Biochemist: The target is a DUF5615 domain-containing protein from a marine sediment metagenome. How does a binder cover a site that mixes greasy loop residues with charged and polar groups on helices? Nonpolar surface needs burying without leaving those groups unpaired.

The target sequence is: MKLYRIFTENVNYQNITERLDIHFPNGYTIINANGARQGQREKSLIIEIVINSPVAFYKPVEQFVYWLKKFNEQDAVLLEVIECESRLL

The 74-residue starting minibinder is: SEELERQLEEEVDKLAEKALSEFKDILADPSTTEPHYRISKEVTVMGSRYDLYVAVIKEDDGSLEPVINVNDLD

Modelled complex:
Amino acid sequence: MKLYRIFTENVNYQNITERLDIHFPNGYTIINANGARQGQREKSLIIEIVINSPVAFYKPVEQFVYWLKKFNEQDAVLLEVIECESRLL
Amino acid sequence: SEELERQLEEEVDKLAEKALSEFKDILADPSTTEPHYRISKEVTVMGSRYDLYVAVIKEDDGSLEPVINVNDLD
């Protein structure tokens, strides 16, 4: 299974969480972060989603990111994909 | 496998069509306050169990967008 990390600006937080609830009903985690780039401070969100999908014909993270980029008017969103083992106990 | 993906895609397409049909009128009703509705179905394909989810979202332009999840239950 894979851990997906989406790095985005911390804007429209409520709209982001409402949409995440629809795309990822099994859950997600949001981490508030502070970054800096080229001398500018930036508030950001790190959205973490664990996906155990057997198929590649649908891409739920890409579907959410497509919406996010349009809604937040962002040209790019950083996505990290990490191989993991995750279990609910 | 390509056959597993083909059969799962067929099952997802059926569920998405059903969800769009079932939710079209309620999402078009101006008295409806919920912006989305979803259904799920457990299927067995090639001896393995999967949970299929489809949510239908009403977008700002009035279009209906299906959102899909497939989870391995085994």

Structural biologist: All structures and binding effects here are computed, not measured. The binder's first helix lies against the target's Val55 and Phe57, its first two strands reach target Ile22, and its third runs past target His23, Pro54, Tyr58 and Gln63.

Biochemist: What do the binder mutations E5R, E59Q and I68A do together?

Structural biologist: Predicted affinity falls, and no reliable pose emerges. Binder Glu5 rested on target Val55, Glu59 formed a salt bridge with target Arg19, and Ile68 leaned on target Tyr58. Losing either the charge pair or the nonpolar bulk could matter.

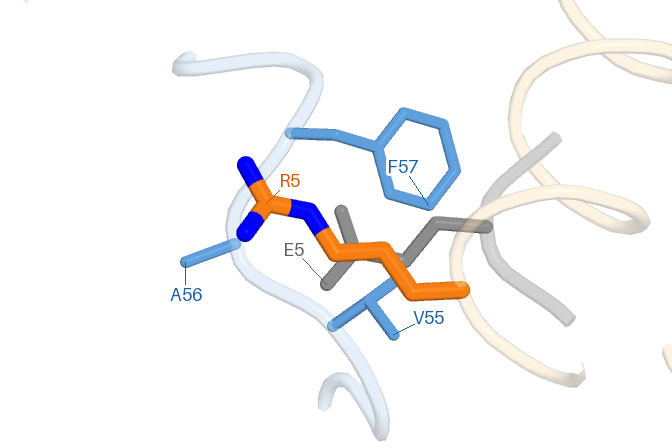
E5R near target Val55, Ala56 and Phe57, with the old side chain gray, the new one orange and target residues blue. Only one of the repeated predictions is pictured each time, with dashes for its possible hydrogen bonds; the discussion ignores those that don't recur across predictions.

Biochemist: How about E9K with D72S?

Structural biologist: This mutant is favored by the calculation and becomes the working design. Helical Lys9 touches target Phe57, as glutamate did. On the third strand, Asp72 only grazed target Asn52 and Pro54, whereas Ser72 makes a backbone-to-backbone hydrogen bond with Asn52. Binder Glu65 also gains a bond to target Gln63. Better polar pairing may explain the gain.

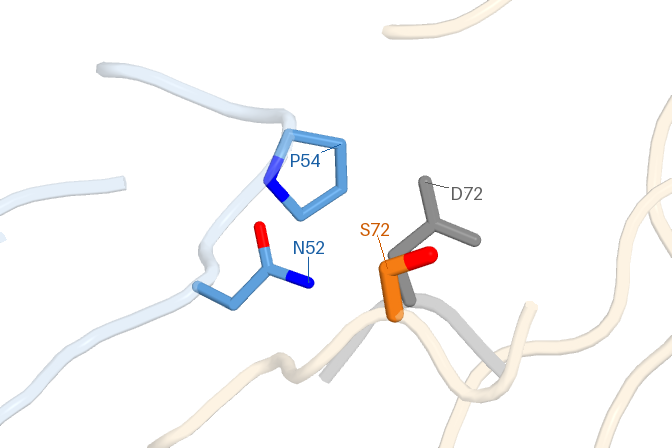
D72S beside target Asn52 and Pro54.

Biochemist: And adding V12M, P66T and V70L?

Structural biologist: They are predicted to boost binding, so all three are kept. Yet Met12 gives up valine's contacts with target Phe57 and Tyr58, and Leu70 stays on target Pro54 but loses a backbone bond to Ser53. Thr66 simply retains the backbone bond to target Gln63. These contacts don't explain the improvement.

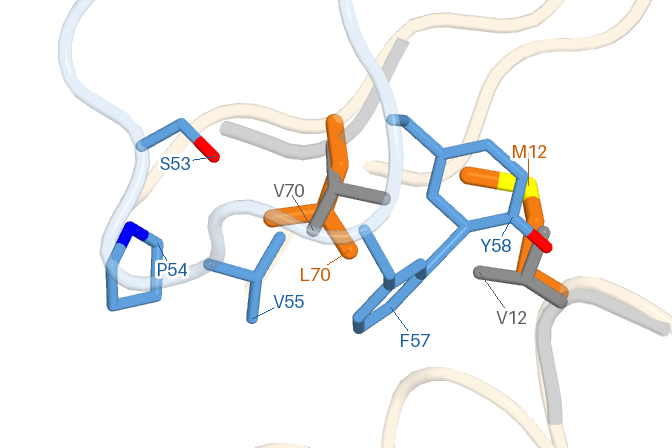
V70L and V12M by the target loop from Ser53 to Tyr58.

Biochemist: What happens with E5R, E59L and L70W?

Structural biologist: Predicted affinity falls sharply. Trp70 trades target Pro54 for broad contact with Ser53 and Val55 through Tyr58, and Arg5 loses glutamate's bond to the target's Ala56 backbone. Leu59 cannot pair with target Arg19, a loss the extra aromatic surface may not repay.

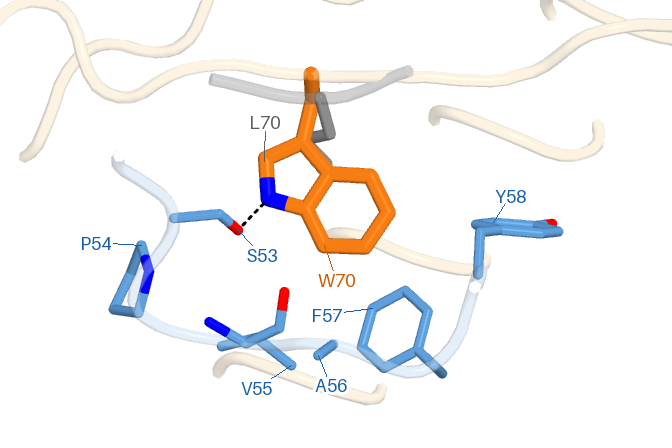
L70W with target Ser53 through Tyr58.

Biochemist: Take Y50M, I57D and N71T.

Structural biologist: The mutant ranks far lower, with no dependable pose. On the second strand, Tyr50 covered target Pro54, and Ile57 lay against target Arg19 and Ile22; Asn71 hardly reached target Asn26. Removing a ring from proline and putting a charge beside isoleucine are both plausibly costly.

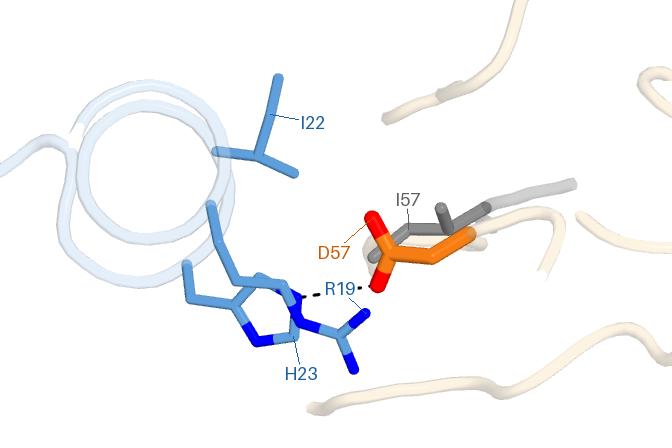
I57D near target Arg19, Ile22 and His23.

Biochemist: What about H36Q, N69A and S72G?

Structural biologist: Predicted affinity is essentially unchanged, and the working design stays. Gln36 meets target Ile22 as histidine did. Ala69 exchanges a hydrogen bond to the target's His23 backbone for contact with Pro25, perhaps an even trade. Neither Ser72 nor Gly72 holds a steady contact in this comparison.

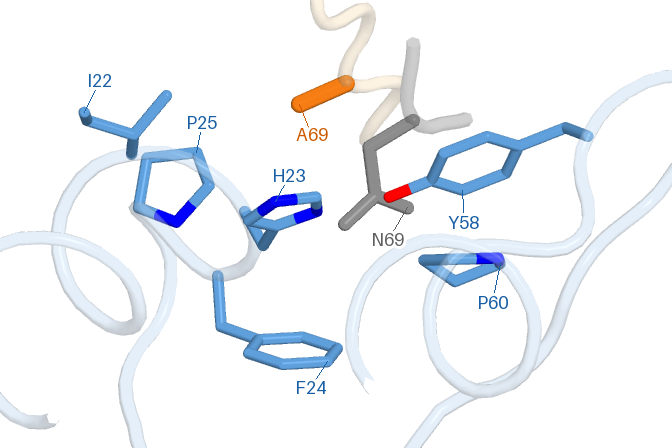
N69A near target His23, Phe24 and Pro25.

Biochemist: And E59S with E65R?

Structural biologist: The pair is strongly disfavored by the calculation, and its placement is uncertain. Ser59 removes the acid that paired with target Arg19, while Arg65 puts a positive charge where glutamate brushed that same arginine. Attraction probably turns into repulsion.

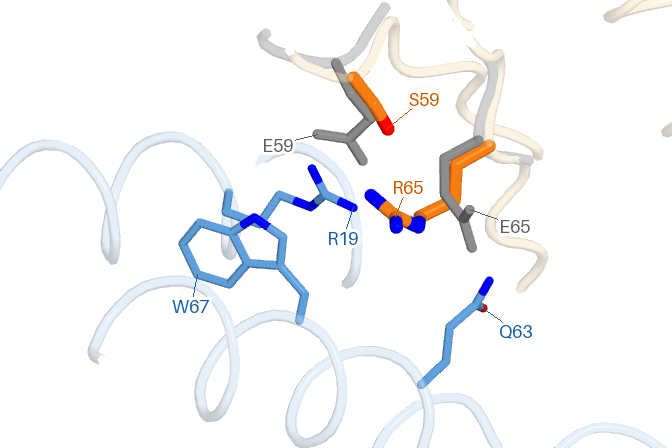
E65R and E59S overlaid on the earlier pose, near target Arg19, Gln63 and Trp67.

Biochemist: How do L8Y, K9R and Y53F fare?

Structural biologist: The predicted effect is strongly negative. In the helix, Tyr8 moves from target Phe57 to Pro54 and Val55, while Arg9 stays on Phe57. Binder Phe53 picks up target Pro25, and the third strand gains backbone bonds to target Tyr58. The contacts offer no clear reason for the drop.

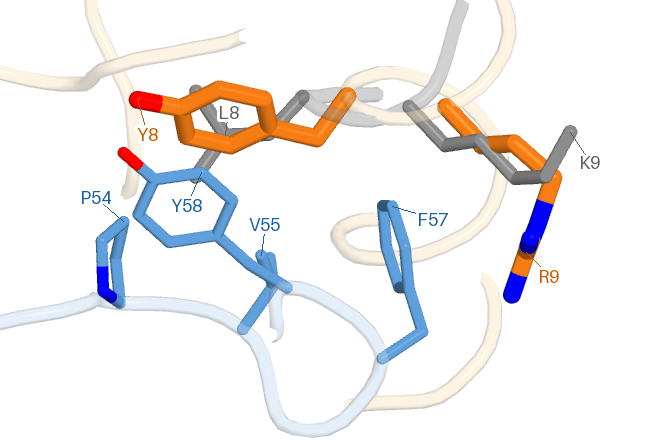
L8Y and K9R facing target Pro54, Val55, Phe57 and Tyr58.

Biochemist: Suppose we take E5N, K9M and E65Y.

Structural biologist: That ranks about level and isn't kept. The shorter Asn5 only skims the target loop, and Leu8 leaves target Phe57, though Met9 holds it. Tyr65 bonds to target Gln63, and binder Leu70 and Asn71 bond to target Ser53 and Asn52. Strand gains may offset helix losses.

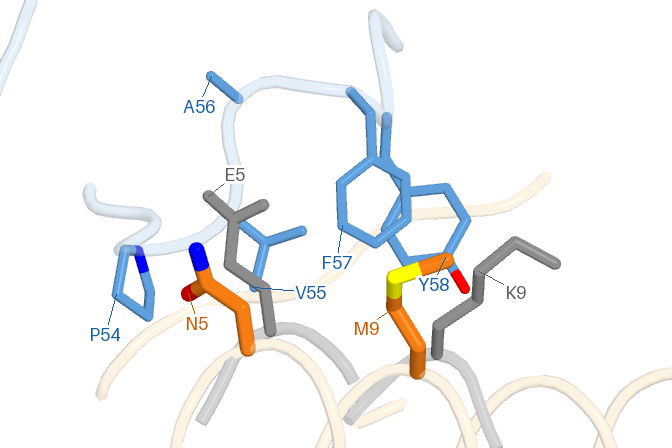
E5N and K9M along target Pro54 through Tyr58.

Biochemist: What of E5Y, E59P and L70Q?

Structural biologist: They are predicted to diminish binding greatly. Tyr5 still covers target Val55 and Phe57 but drops the Ala56 bond. Gln70 leaves target Pro54 for Ser53 and Phe57. Pro59 abandons the salt bridge with target Arg19, and proline may also distort the strand.

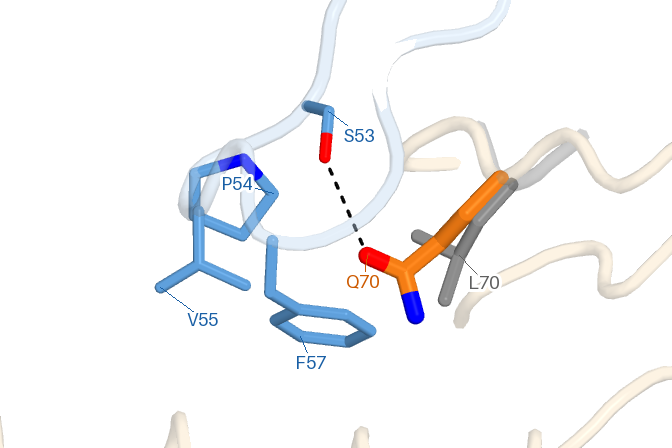
L70Q with target Ser53, Pro54, Val55 and Phe57.

Biochemist: And E5M, I68V and N69L?

Structural biologist: Predicted affinity falls steeply, leaving no trustworthy pose. Met5 and Leu69 lack the polar groups that bonded to the target backbone at Ala56 and His23, and Val68 offers target Tyr58 less surface. Alanine was tolerated at 69 earlier, so that lost bond alone seems an unlikely cause.

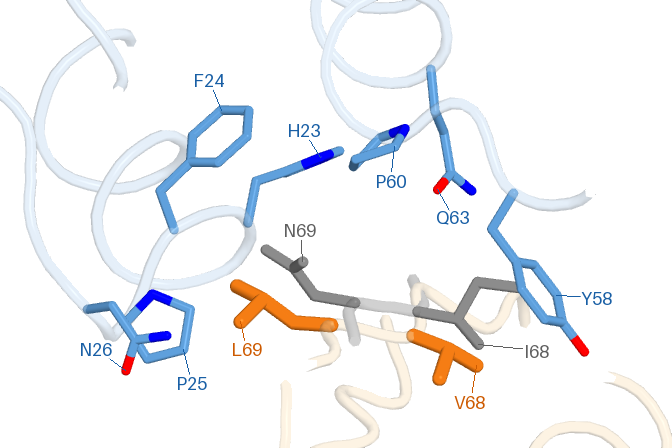
N69L and I68V overlaid on the earlier pose, near target His23, Pro25, Tyr58 and Pro60.

Biochemist: Where do T66D, L70Y and N71P land?

Structural biologist: They rank much lower. Asp66 keeps the backbone bond to target Gln63, but Tyr70 shifts from target Pro54 to Val55 and Tyr58, and Leu8 loses target Phe57. Pro71 scarcely meets the target and lacks a backbone NH, which may suit a strand poorly.

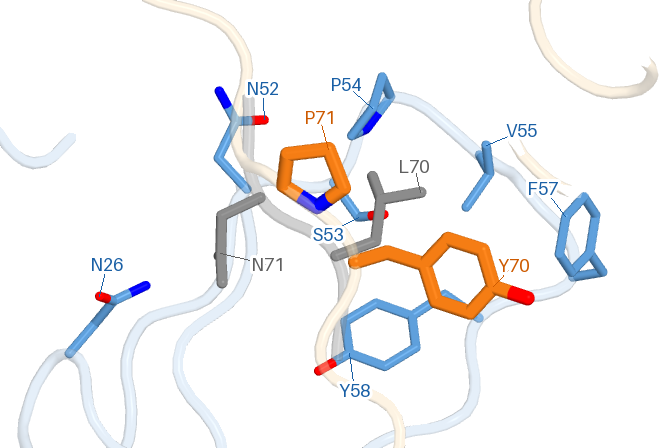
L70Y and N71P beside target Asn52, Ser53, Pro54, Val55 and Tyr58.

Biochemist: Consider L8E, H36F and Y53L.

Structural biologist: The calculation heavily disfavors them and finds no convincing pose. Glu8 puts a charge where leucine met target Phe57, possibly at a desolvation cost. Phe36 replaces the histidine on target Ile22, and binder Tyr53 had no steady contact, though it could support the fold.

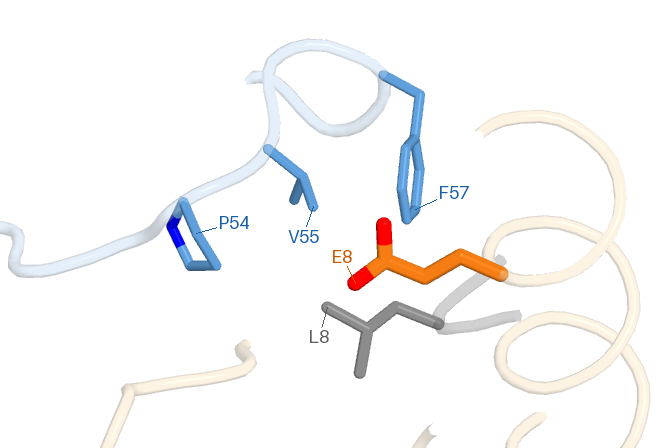
L8E overlaid on the earlier pose, near target Pro54, Val55 and Phe57.

Biochemist: What about M12A, T44V and T66E?

Structural biologist: Predicted affinity rises, making this the working design. Ala12 touches target Tyr58, which methionine did not, perhaps because the helix can settle closer. Val44 has no steady target contact, and Glu66 keeps the backbone bond to Gln63. Binder Leu8 moves to target Pro54, and Arg38 and Leu70 gain bonds to target Asp21 and Ser53, though Glu5 loses its Ala56 bond. No single mutation can claim the credit.

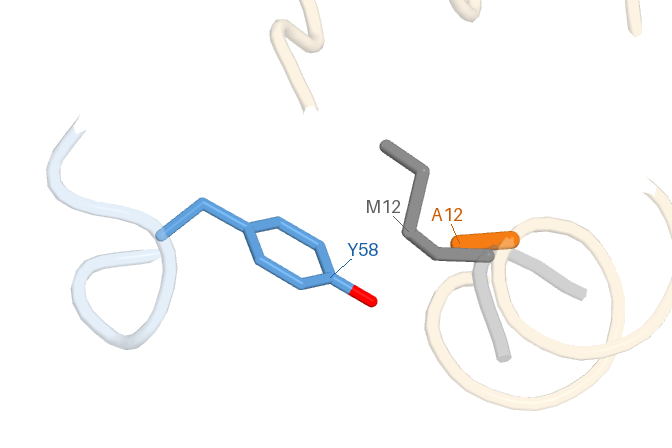
M12A beside target Tyr58.

Biochemist: And Y50S with V67Y?

Structural biologist: The predicted effect is large and negative, with the pose unresolved. Ser50 removes the ring that covered target Pro54, while Tyr67 may crowd target His23, where valine fitted.

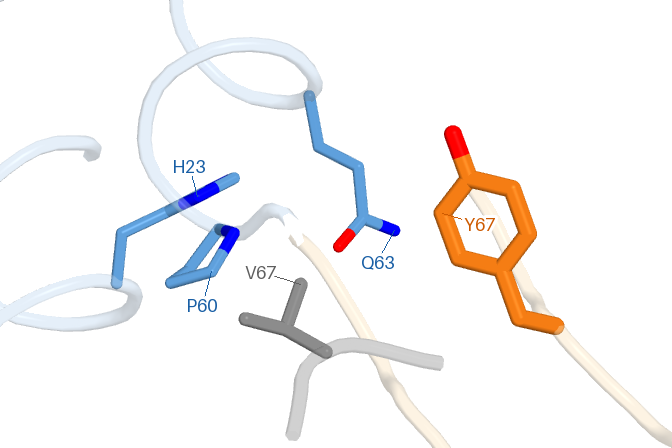
V67Y overlaid on the earlier pose, near target His23, Pro60 and Gln63.

Biochemist: How about A12L, A55F and N71L?

Structural biologist: This mutant ranks far lower, and the pose shifts. Leu12 meets target Phe57 instead of Tyr58, and Leu71 loses asparagine's bond to the target's Asn52 backbone. Binder Phe55 presses on target Ile22, which alanine only grazed, while His36 loses Ile22 and Arg38 loses target Asp21. The added bulk may displace the binder.

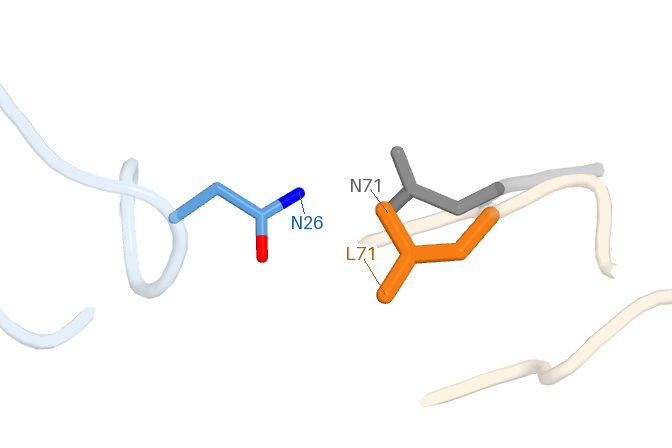
N71L near target Asn26, with the old binder overlaid on the new pose.

Biochemist: Which design comes out best?

Structural biologist: The one carrying E9K, V12A, T44V, P66E, V70L and D72S. Its predicted binding ranks far above the start, and its interface is modelled with confidence.

Its sequence is: SEELERQLKEEADKLAEKALSEFKDILADPSTTEPHYRISKEVVVMGSRYDLYVAVIKEDDGSLEEVINLNSLD

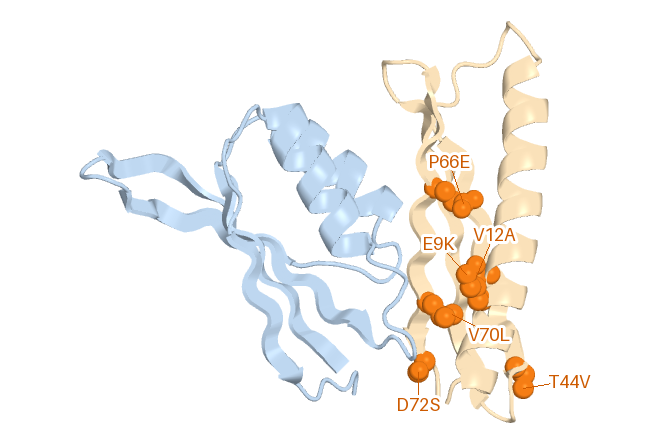
The final complex, with the target pale blue, the binder pale orange and side chains that differ from the start as orange spheres.

Biochemist: So what does this target want?

Structural biologist: The predictions favor acid beside target Arg19, supplied by binder Glu59 and Glu65. Every mutant lacking Glu59 ranks lower, though each carries other changes. They also favor nonpolar cover: Leu8, Tyr50 and Leu70 on target Pro54, Ile57 on Ile22, Val67 on His23, and Ile68 and a small Ala12 on Tyr58. The long side chains of binder Glu5 and Lys9 lie against target Phe57.

Hydrogen bonds complete the interface, from binder Arg38 and Tyr53 to the target backbone at Asp21 and Ile22, and from the third strand to His23, Asn52, Ser53 and Gln63. Position 66 bonds through its backbone and accepts varied side chains.

With mutations tested only in groups, the warnings are inferences: avoid positive charge near target Arg19, acids at binder positions 8 and 57, trimming Tyr50 or Ile68, and large rings at 55, 67 or 70.